The binder covered a patch of strands and loops on the copper chaperone PCu(A)C from Alcaligenaceae, including an exposed strand edge and the partly hydrophobic surface beside it. All structures and outcomes here are predictions from a structural model, plausible but never checked by experiment.

Target sequence: MKLIRTFLTSALLLGLGAQQAWSADFTLGPIEMNDPWIRASVPGQTNGAGYIQFKSTGAAADKLISAQSEAATTVELHTVITENGVAKMQQVPEIIIPSNGSVNLAPGGYHIMFLKLTAPFKQDSTIPVVLKFEKAGEIRVNFTVKPSTYNPGKSGNNADSHMGHSGGMKH

Starting minibinder, the first baseline: EFLRLYINAKEAEKFKKFLEKKGIDFKIYFDESSKLYVAEIKKDFSEKQFEEIISFYFRNKILVGIRISDFTEEELRRLFLI

Co-folded model of the target and the binder:
């Protein structure tokens, strides 16, 4: 039998590592940031909320300790805690980014609160926000302005096994 | 009928005066079970008035919480709750 059997061992050349260039929307040290968004302002609205997904590959926890933007007079970190049908809203001094873990800022939970907007948030624009982490430092993140009725991660009631557009069944 | 807004006791008078100035029907009382003041606001206001109430809330740190069942999906969205 000839050298033909070595053909199988040389097949490893293809594809390794070439597909490993996938990255988060924004990165600062071990912190990965995805899907930064804000709802567009409705008429008369003078406040807003920003949302973002955090993931950390760091061995130690970090903290989001502040957010700043020229889009509002004051920017704060807030949470919502719901108990017995009452949604309690409060400012927090920080949001913990768990070691080797994640935390999402989402409606009904943690969010970046924009108080006294300098101008209404217009759909399809971007809002720059400087995020400050205790350990990782600062980063300027562009938040995408979505429609005022935007519902994040809406998959609906998936009684149907395939994920296509079954959009008539929600509501 | 009515929205129930749980409010900061220190700011209850400021909120009362705001609602009176806007001609909004309301009742403010102390709720013994929660130990919080509650503003019950009649749901006959315009969308503009709703946004004025919400803006006054956030700017003045009056808001402690809201009774979710009293609000529509659209109103909850404007409160950043959904």
């Amino acid at each position: 039998m000839k050298l033909i059997r070595t053909f199988l061992t040389s097949a490893l050349l293809l594809g390794l590592g070439a597909q490993q260039a996938w990255s988060a929307d924004f990165t600062l040290g071990p912190i990965e940031m995805n899907d930064p968004w804000i709802r567009a302002s409705v008429p008369g609205q003078t406040n807003g909320a920003g949302y973002i997904q955090f993931k950390s590959t760091g061995a130690a926890a970090d903290k989001l300790i502040s957010a700043q933007s020229e889009a509002a007079t004051t920017v704060e970190l807030h949470t919502v805690i719901t108990e017995n049908g009452v949604a309690k809203m409060q400012q927090v001094p920080e949001i913990i980014i768990p070691s080797n873990g994640s935390v999402n800022l989402a409606p009904g939970g943690y969010h970046i609160m924009f108080l006294k907007l300098t101008a209404p948030f217009k759909q399809d624009s971007t809002i720059p926000v400087v995020l400050k982490f205790e350990k990782a430092g600062e980063i300027r993140v562009n938040f995408t302005v979505k429609p005022s009725t935007y519902n994040p991660g809406k998959s609906g009631n998936n009684a149907d096994s395939h994920m296509g557009h079954s959009g008539g069944m929600k509501h | 009928e009515f929205l129930r807004l749980y409010i900061n006791a220190k700011e209850a008078e400021k909120f009362k005066k705001f609602l009176e100035k806007k001609g909004i029907d309301f009742k403010i009382y102390f709720d013994e079970s929660s130990k919080l003041y509650v503003a019950e606001i009649k749901k006959d206001f315009s969308e503009k008035q709703f946004e004025e109430i919400i803006s006054f809330y956030f700017r003045n740190k009056i808001l402690v919480g809201i009774r979710i069942s009293d609000f529509t999906e659209e109103e909850l969205r404007r409160l950043f709750l959904i």

Substitutions always refer to the binder, and a variant became the baseline only if it was predicted to bind better.

## Variant 1: position 68

Relative to the baseline, p.Ile68Asn made a poorer predicted binder. In its loop, Ile68 had packed against target Gly85 and Ala87, with a backbone hydrogen bond to Gly85. Asn only grazed Ala87. A polar amide probably covered this small, nonpolar patch less well, despite new hydrogen bonds elsewhere.

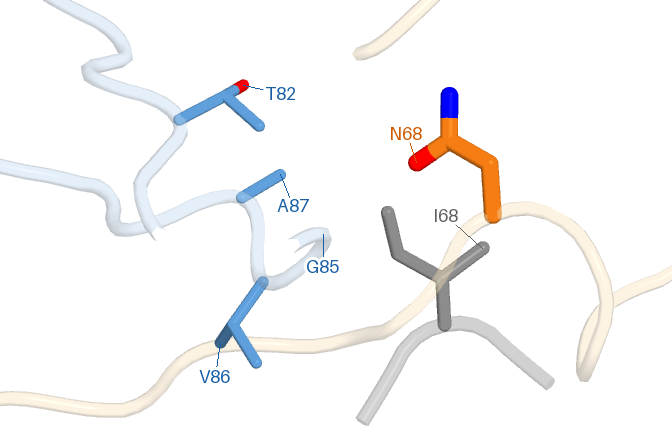
p.Ile68Asn near target Gly85 and Ala87, with the old side chain gray, the new one orange and target residues blue. The close-ups each come from a single predicted structure, whose polar contacts are dashed; the description keeps to bonds found in a majority of the models.

## Variant 2: positions 61 and 81

The p.Lys61Asn+p.Leu81Phe variant looked neither better nor worse in the model. Loop residue 61 lost its salt bridge to target Glu76 and hydrogen bond to Gln91. Phe81 kept leucine's packing on target Val80, Ala87 and Met89 and reached Lys88, but lost the backbone bond to Gly108. Either both substitutions were tolerated or their effects cancelled.

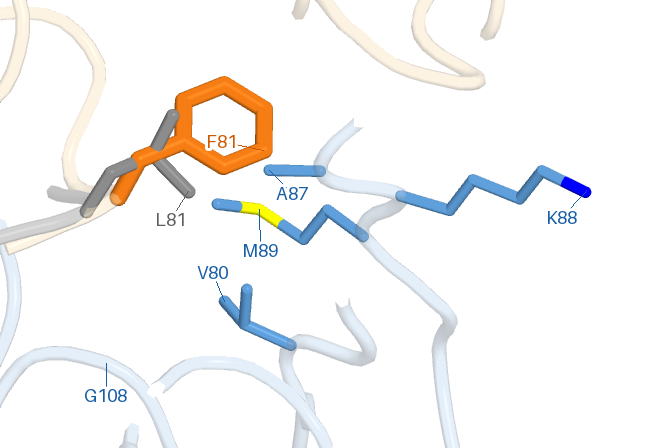
p.Leu81Phe near target Val80, Ala87, Lys88 and Met89.

## Variant 3: positions 67 and 79

Built from the baseline, p.Arg67Gln+p.Leu79Phe was predicted to be the weaker binder. Strand residue Arg67 had hydrogen-bonded to the target's Asn84 backbone and packed on Gly85, whereas Gln hardly reached either. In the third helix, Phe79 lost leucine's contact with target Met89, and the binder shifted. The larger ring may have fitted poorly, though neither substitution was isolated.

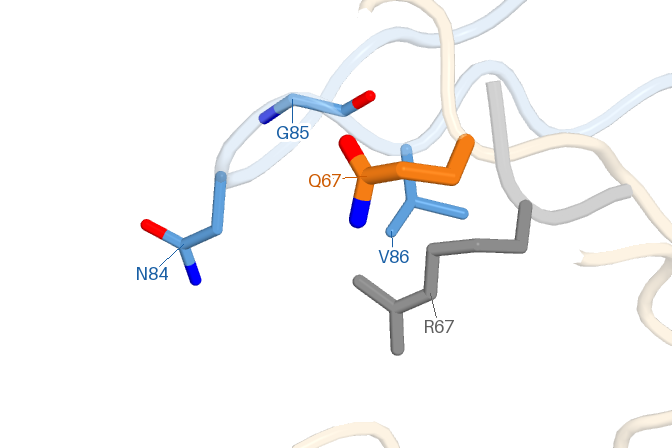
p.Arg67Gln near target Asn84, Gly85 and Val86.

## Variant 4: position 80

With p.Phe80His, predicted binding held steady. Phe80, in the terminal loop, had lain against target Asn47, Gly48, Ala49 and Met113. His hydrogen-bonded to Asn47, kept the other packing and added a backbone bond to Gly108. A flat ring of similar size seemed sufficient, even a more polar one.

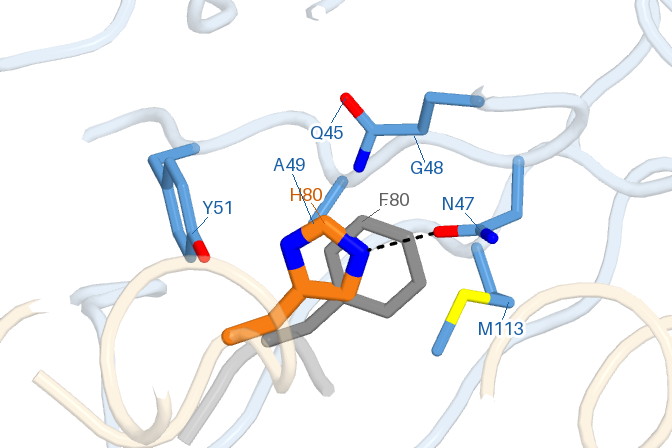
p.Phe80His near target Asn47, Gly48, Ala49 and Met113.

## Variant 5: positions 81 and 82

The p.Leu81Glu+p.Ile82Met pair made a poorer predicted binder than the baseline. Glu81 left the hydrophobic patch of target Val80, Ala87 and Met89 for Ala49 and His111. Met82 took over part of that patch but lost isoleucine's backbone bond to target Arg39. A carboxylate's poor fit among nonpolar groups plausibly drove this rearrangement.

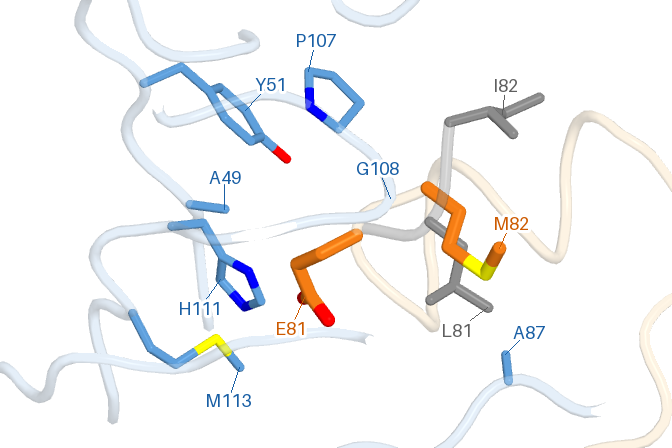
p.Leu81Glu+p.Ile82Met near target Ala49, Ala87 and His111.

## Variant 6: positions 6 and 80

In the model, p.Tyr6His+p.Phe80Tyr looked like a worse binder. Residue 6, on the first strand, still packed on target Val86. Tyr80 retained most of phenylalanine's packing and gained backbone contacts, hydrogen-bonding to target Asn47, Gly48 and Gly108. These contacts did not explain the decline.

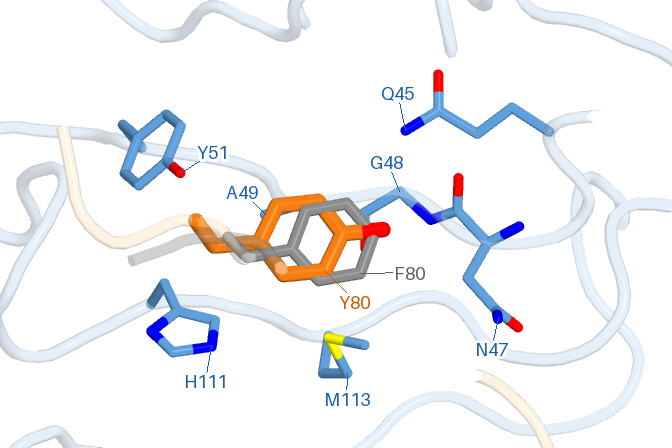
p.Phe80Tyr near target Asn47, Gly48, Ala49 and Met113.

## Variant 7: positions 51 and 79

The p.Glu51Gln+p.Leu79Lys variant came out as the weaker binder in the prediction. Glu51, on the second helix, had rested on target Gly44 and Gln45, while Gln only brushed Gly44. Lys79 lost the contact with target Met89, and the binder shifted, pulling its Phe80 off target residues 47 to 49. Both replacements of Leu79 had now accompanied a shift, suggesting that leucine helped seat this end of the binder.

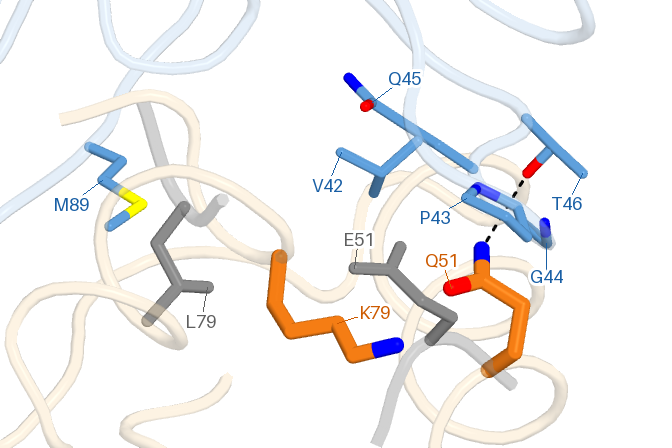
p.Glu51Gln+p.Leu79Lys with target Gly44, Gln45 and Met89.

## Variant 8: position 67

With p.Arg67Met, modelled binding stayed level. Met gave up the hydrogen bond to target Asn84 but packed on Gly85 and Val86. A long side chain lying along this turn apparently served without a charge.

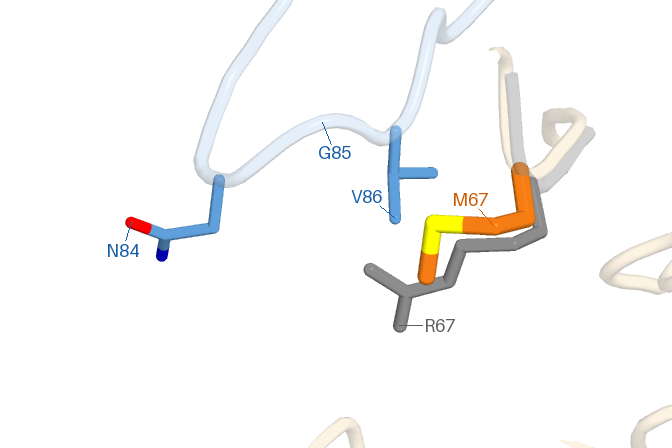
p.Arg67Met near target Asn84, Gly85 and Val86.

## Variant 9: positions 54 and 77

Compared with the baseline, p.Ile54Lys+p.Arg77Lys gave a poorer predicted binder. Helix residue 54 scarcely touched target Asn47 in either form. Lys77, on the third helix, stayed against target Arg39 and hydrogen-bonded to Thr149 and Asn151. However, binder Phe58 and Ile66 both lost target Met89. Replacing a hydrophobic helix residue with lysine may have disturbed the binder's own packing.

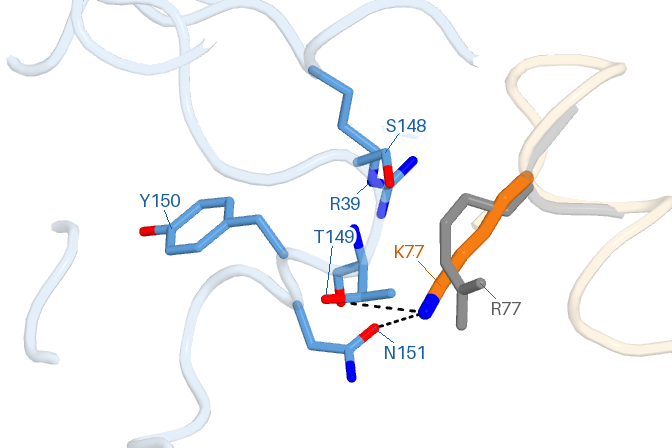
p.Arg77Lys near target Arg39, Thr149 and Asn151.

## Variant 10: positions 58 and 66

The p.Phe58Leu+p.Ile66Val variant looked like a better binder in the model and became the baseline. Phe58, on the second helix, had touched target Asn47, Met89, Met113 and Leu115, while Leu kept only Met113. Val66 preserved the strand's backbone bond to target Ala87 but no longer reached Met89. Meanwhile, binder Ser55 and Arg59 gained hydrogen bonds to target Asn47, and Arg59 also to Thr46. Less bulk may have let the helix settle, though neither substitution could be credited alone.

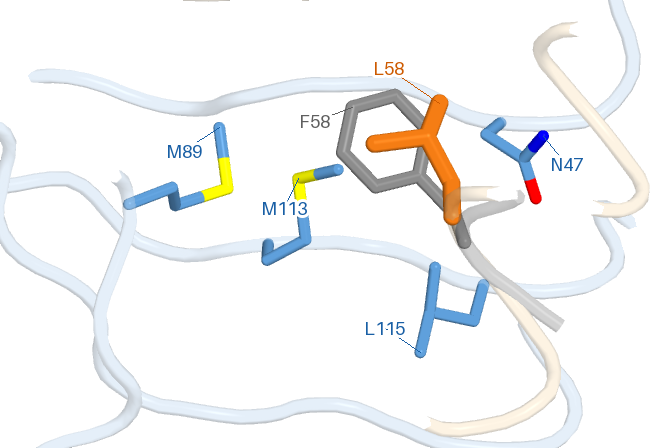
p.Phe58Leu near target Asn47, Met89, Met113 and Leu115.

## Variant 11: positions 51 and 77

Built on the new baseline, p.Glu51Gln+p.Arg77Glu was predicted to bind neither more strongly nor more weakly. Gln51 kept target Gly44 but lost Gln45. Glu77 removed the like-charge pairing with target Arg39, yet hardly touched it. Binder Glu73 gained a salt bridge to target Lys154 while binder Arg59 lost its hydrogen bonds, so gains and losses may have balanced.

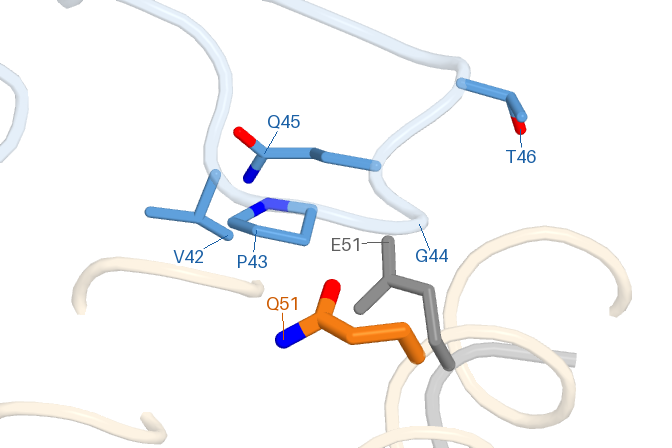
p.Glu51Gln near target Gly44 and Gln45.

## Variant 12: position 36

With p.Leu36Asp, expected binding was essentially unchanged. This third-strand residue went from brushing target Lys88 to forming a salt bridge with it. Exposed ion pairs often gain little over contact with water, which may have applied here.

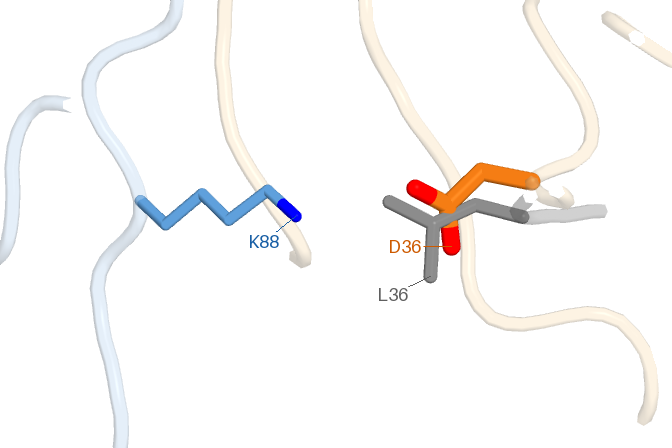
p.Leu36Asp beside target Lys88.

## Variant 13: position 58

Relative to the baseline, p.Leu58Met made an equivalent predicted binder. Met traded leucine's packing on target Met113 for glancing contacts with Asn47, Met89 and Leu115. The site seemed to accept either medium-sized aliphatic side chain.

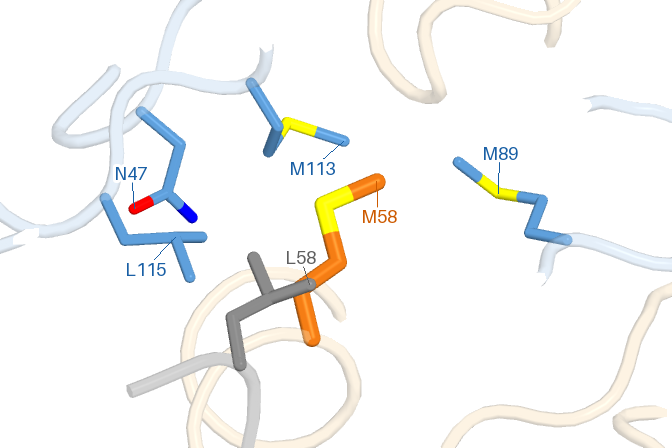
p.Leu58Met near target Asn47, Met89, Met113 and Leu115.

## Variant 14: position 59

The p.Arg59Glu variant looked like a better binder in the prediction and became the baseline. Like Arg, this second-helix Glu hydrogen-bonded to target Thr46 and Asn47 and packed on Lys116. It added packing on Asn47 but lost the bond to the Thr46 backbone. A negative charge probably suited the neighboring lysine better, although no salt bridge appeared.

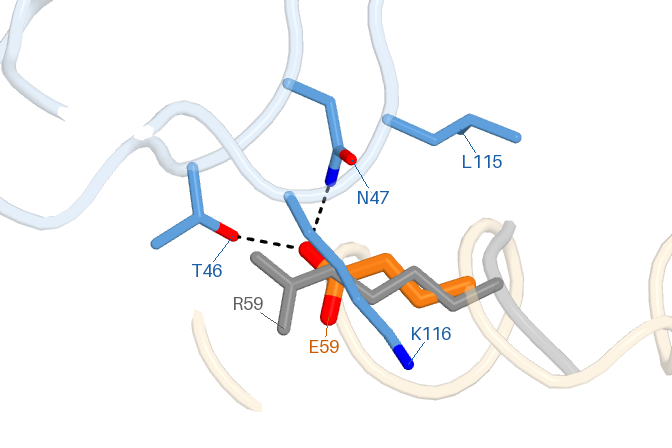
p.Arg59Glu near target Thr46, Asn47 and Lys116.

## Variant 15: position 64

Made from that baseline, p.Val64Ile was neither stronger nor weaker in predicted binding. Both residues formed the same backbone hydrogen bond to target Met89. The contact ran through the strand's main chain, so an extra side-chain carbon presumably mattered little.

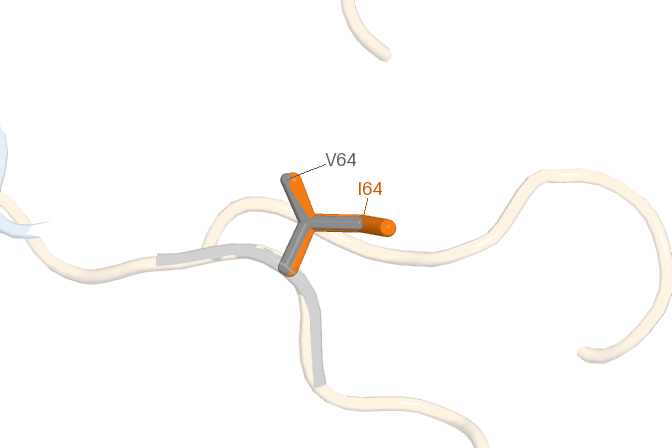
p.Val64Ile, with no target residue close enough to be drawn.

## Variant 16: positions 63 and 66

With p.Leu63Asn+p.Val66Ile, computed binding held steady. Loop residue 63 largely lost its packing on target Met89, while Ile66 kept the backbone bond to Ala87 and packed on Ala87 and Met89. One contact may have replaced the other.

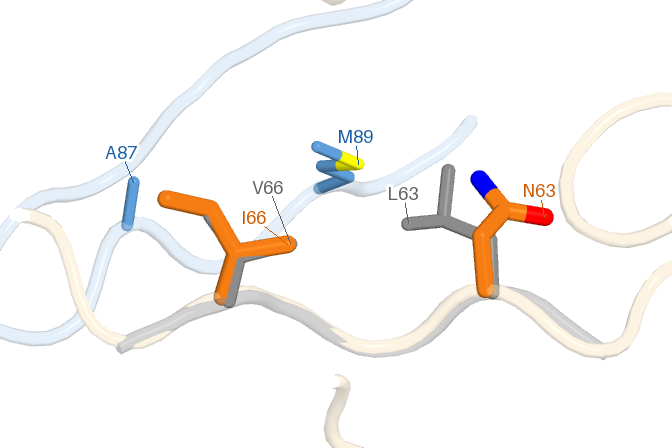
p.Leu63Asn+p.Val66Ile near target Ala87 and Met89.

## What the predictions favored

The best design was variant 14, carrying p.Phe58Leu+p.Arg59Glu+p.Ile66Val. It was predicted to bind better than the start, with a confidently modelled interface.

Final sequence: EFLRLYINAKEAEKFKKFLEKKGIDFKIYFDESSKLYVAEIKKDFSEKQFEEIISFYLENKILVGVRISDFTEEELRRLFLI

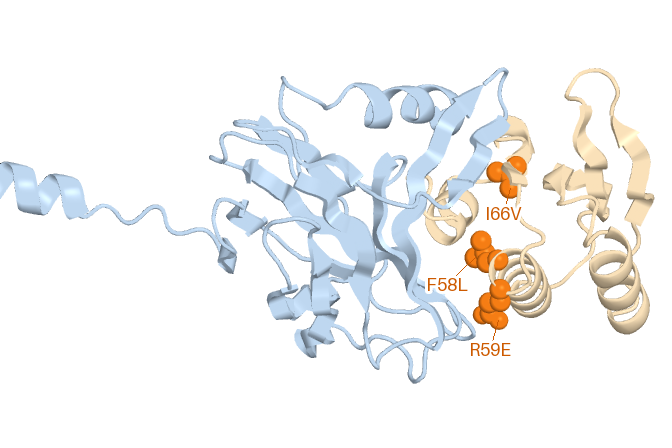
The final complex, with the target pale blue, the binder pale orange and side chains that differ from the start as orange spheres.

The predictions favored backbone pairing of binder residues 64, 66 and 68 with target Met89, Ala87 and Gly85, using Val or Ile at the first two and Ile at 68. Arg or Met suited 67. The terminal loop did best with Phe or His at 80, over target residues 47 to 49 and Met113, and a hydrophobic residue at 81, against Val80, Ala87 and Met89. On the second helix, the model preferred Leu or Met at 58 and Glu at 59, facing target Thr46, Asn47 and Lys116.

The predictions argued against Asn at 68. Less certainly, since these came in pairs, they disfavored replacing Leu79 or introducing Glu81, Lys54, or His6 with Tyr80. An added salt bridge to target Lys88 brought no predicted gain.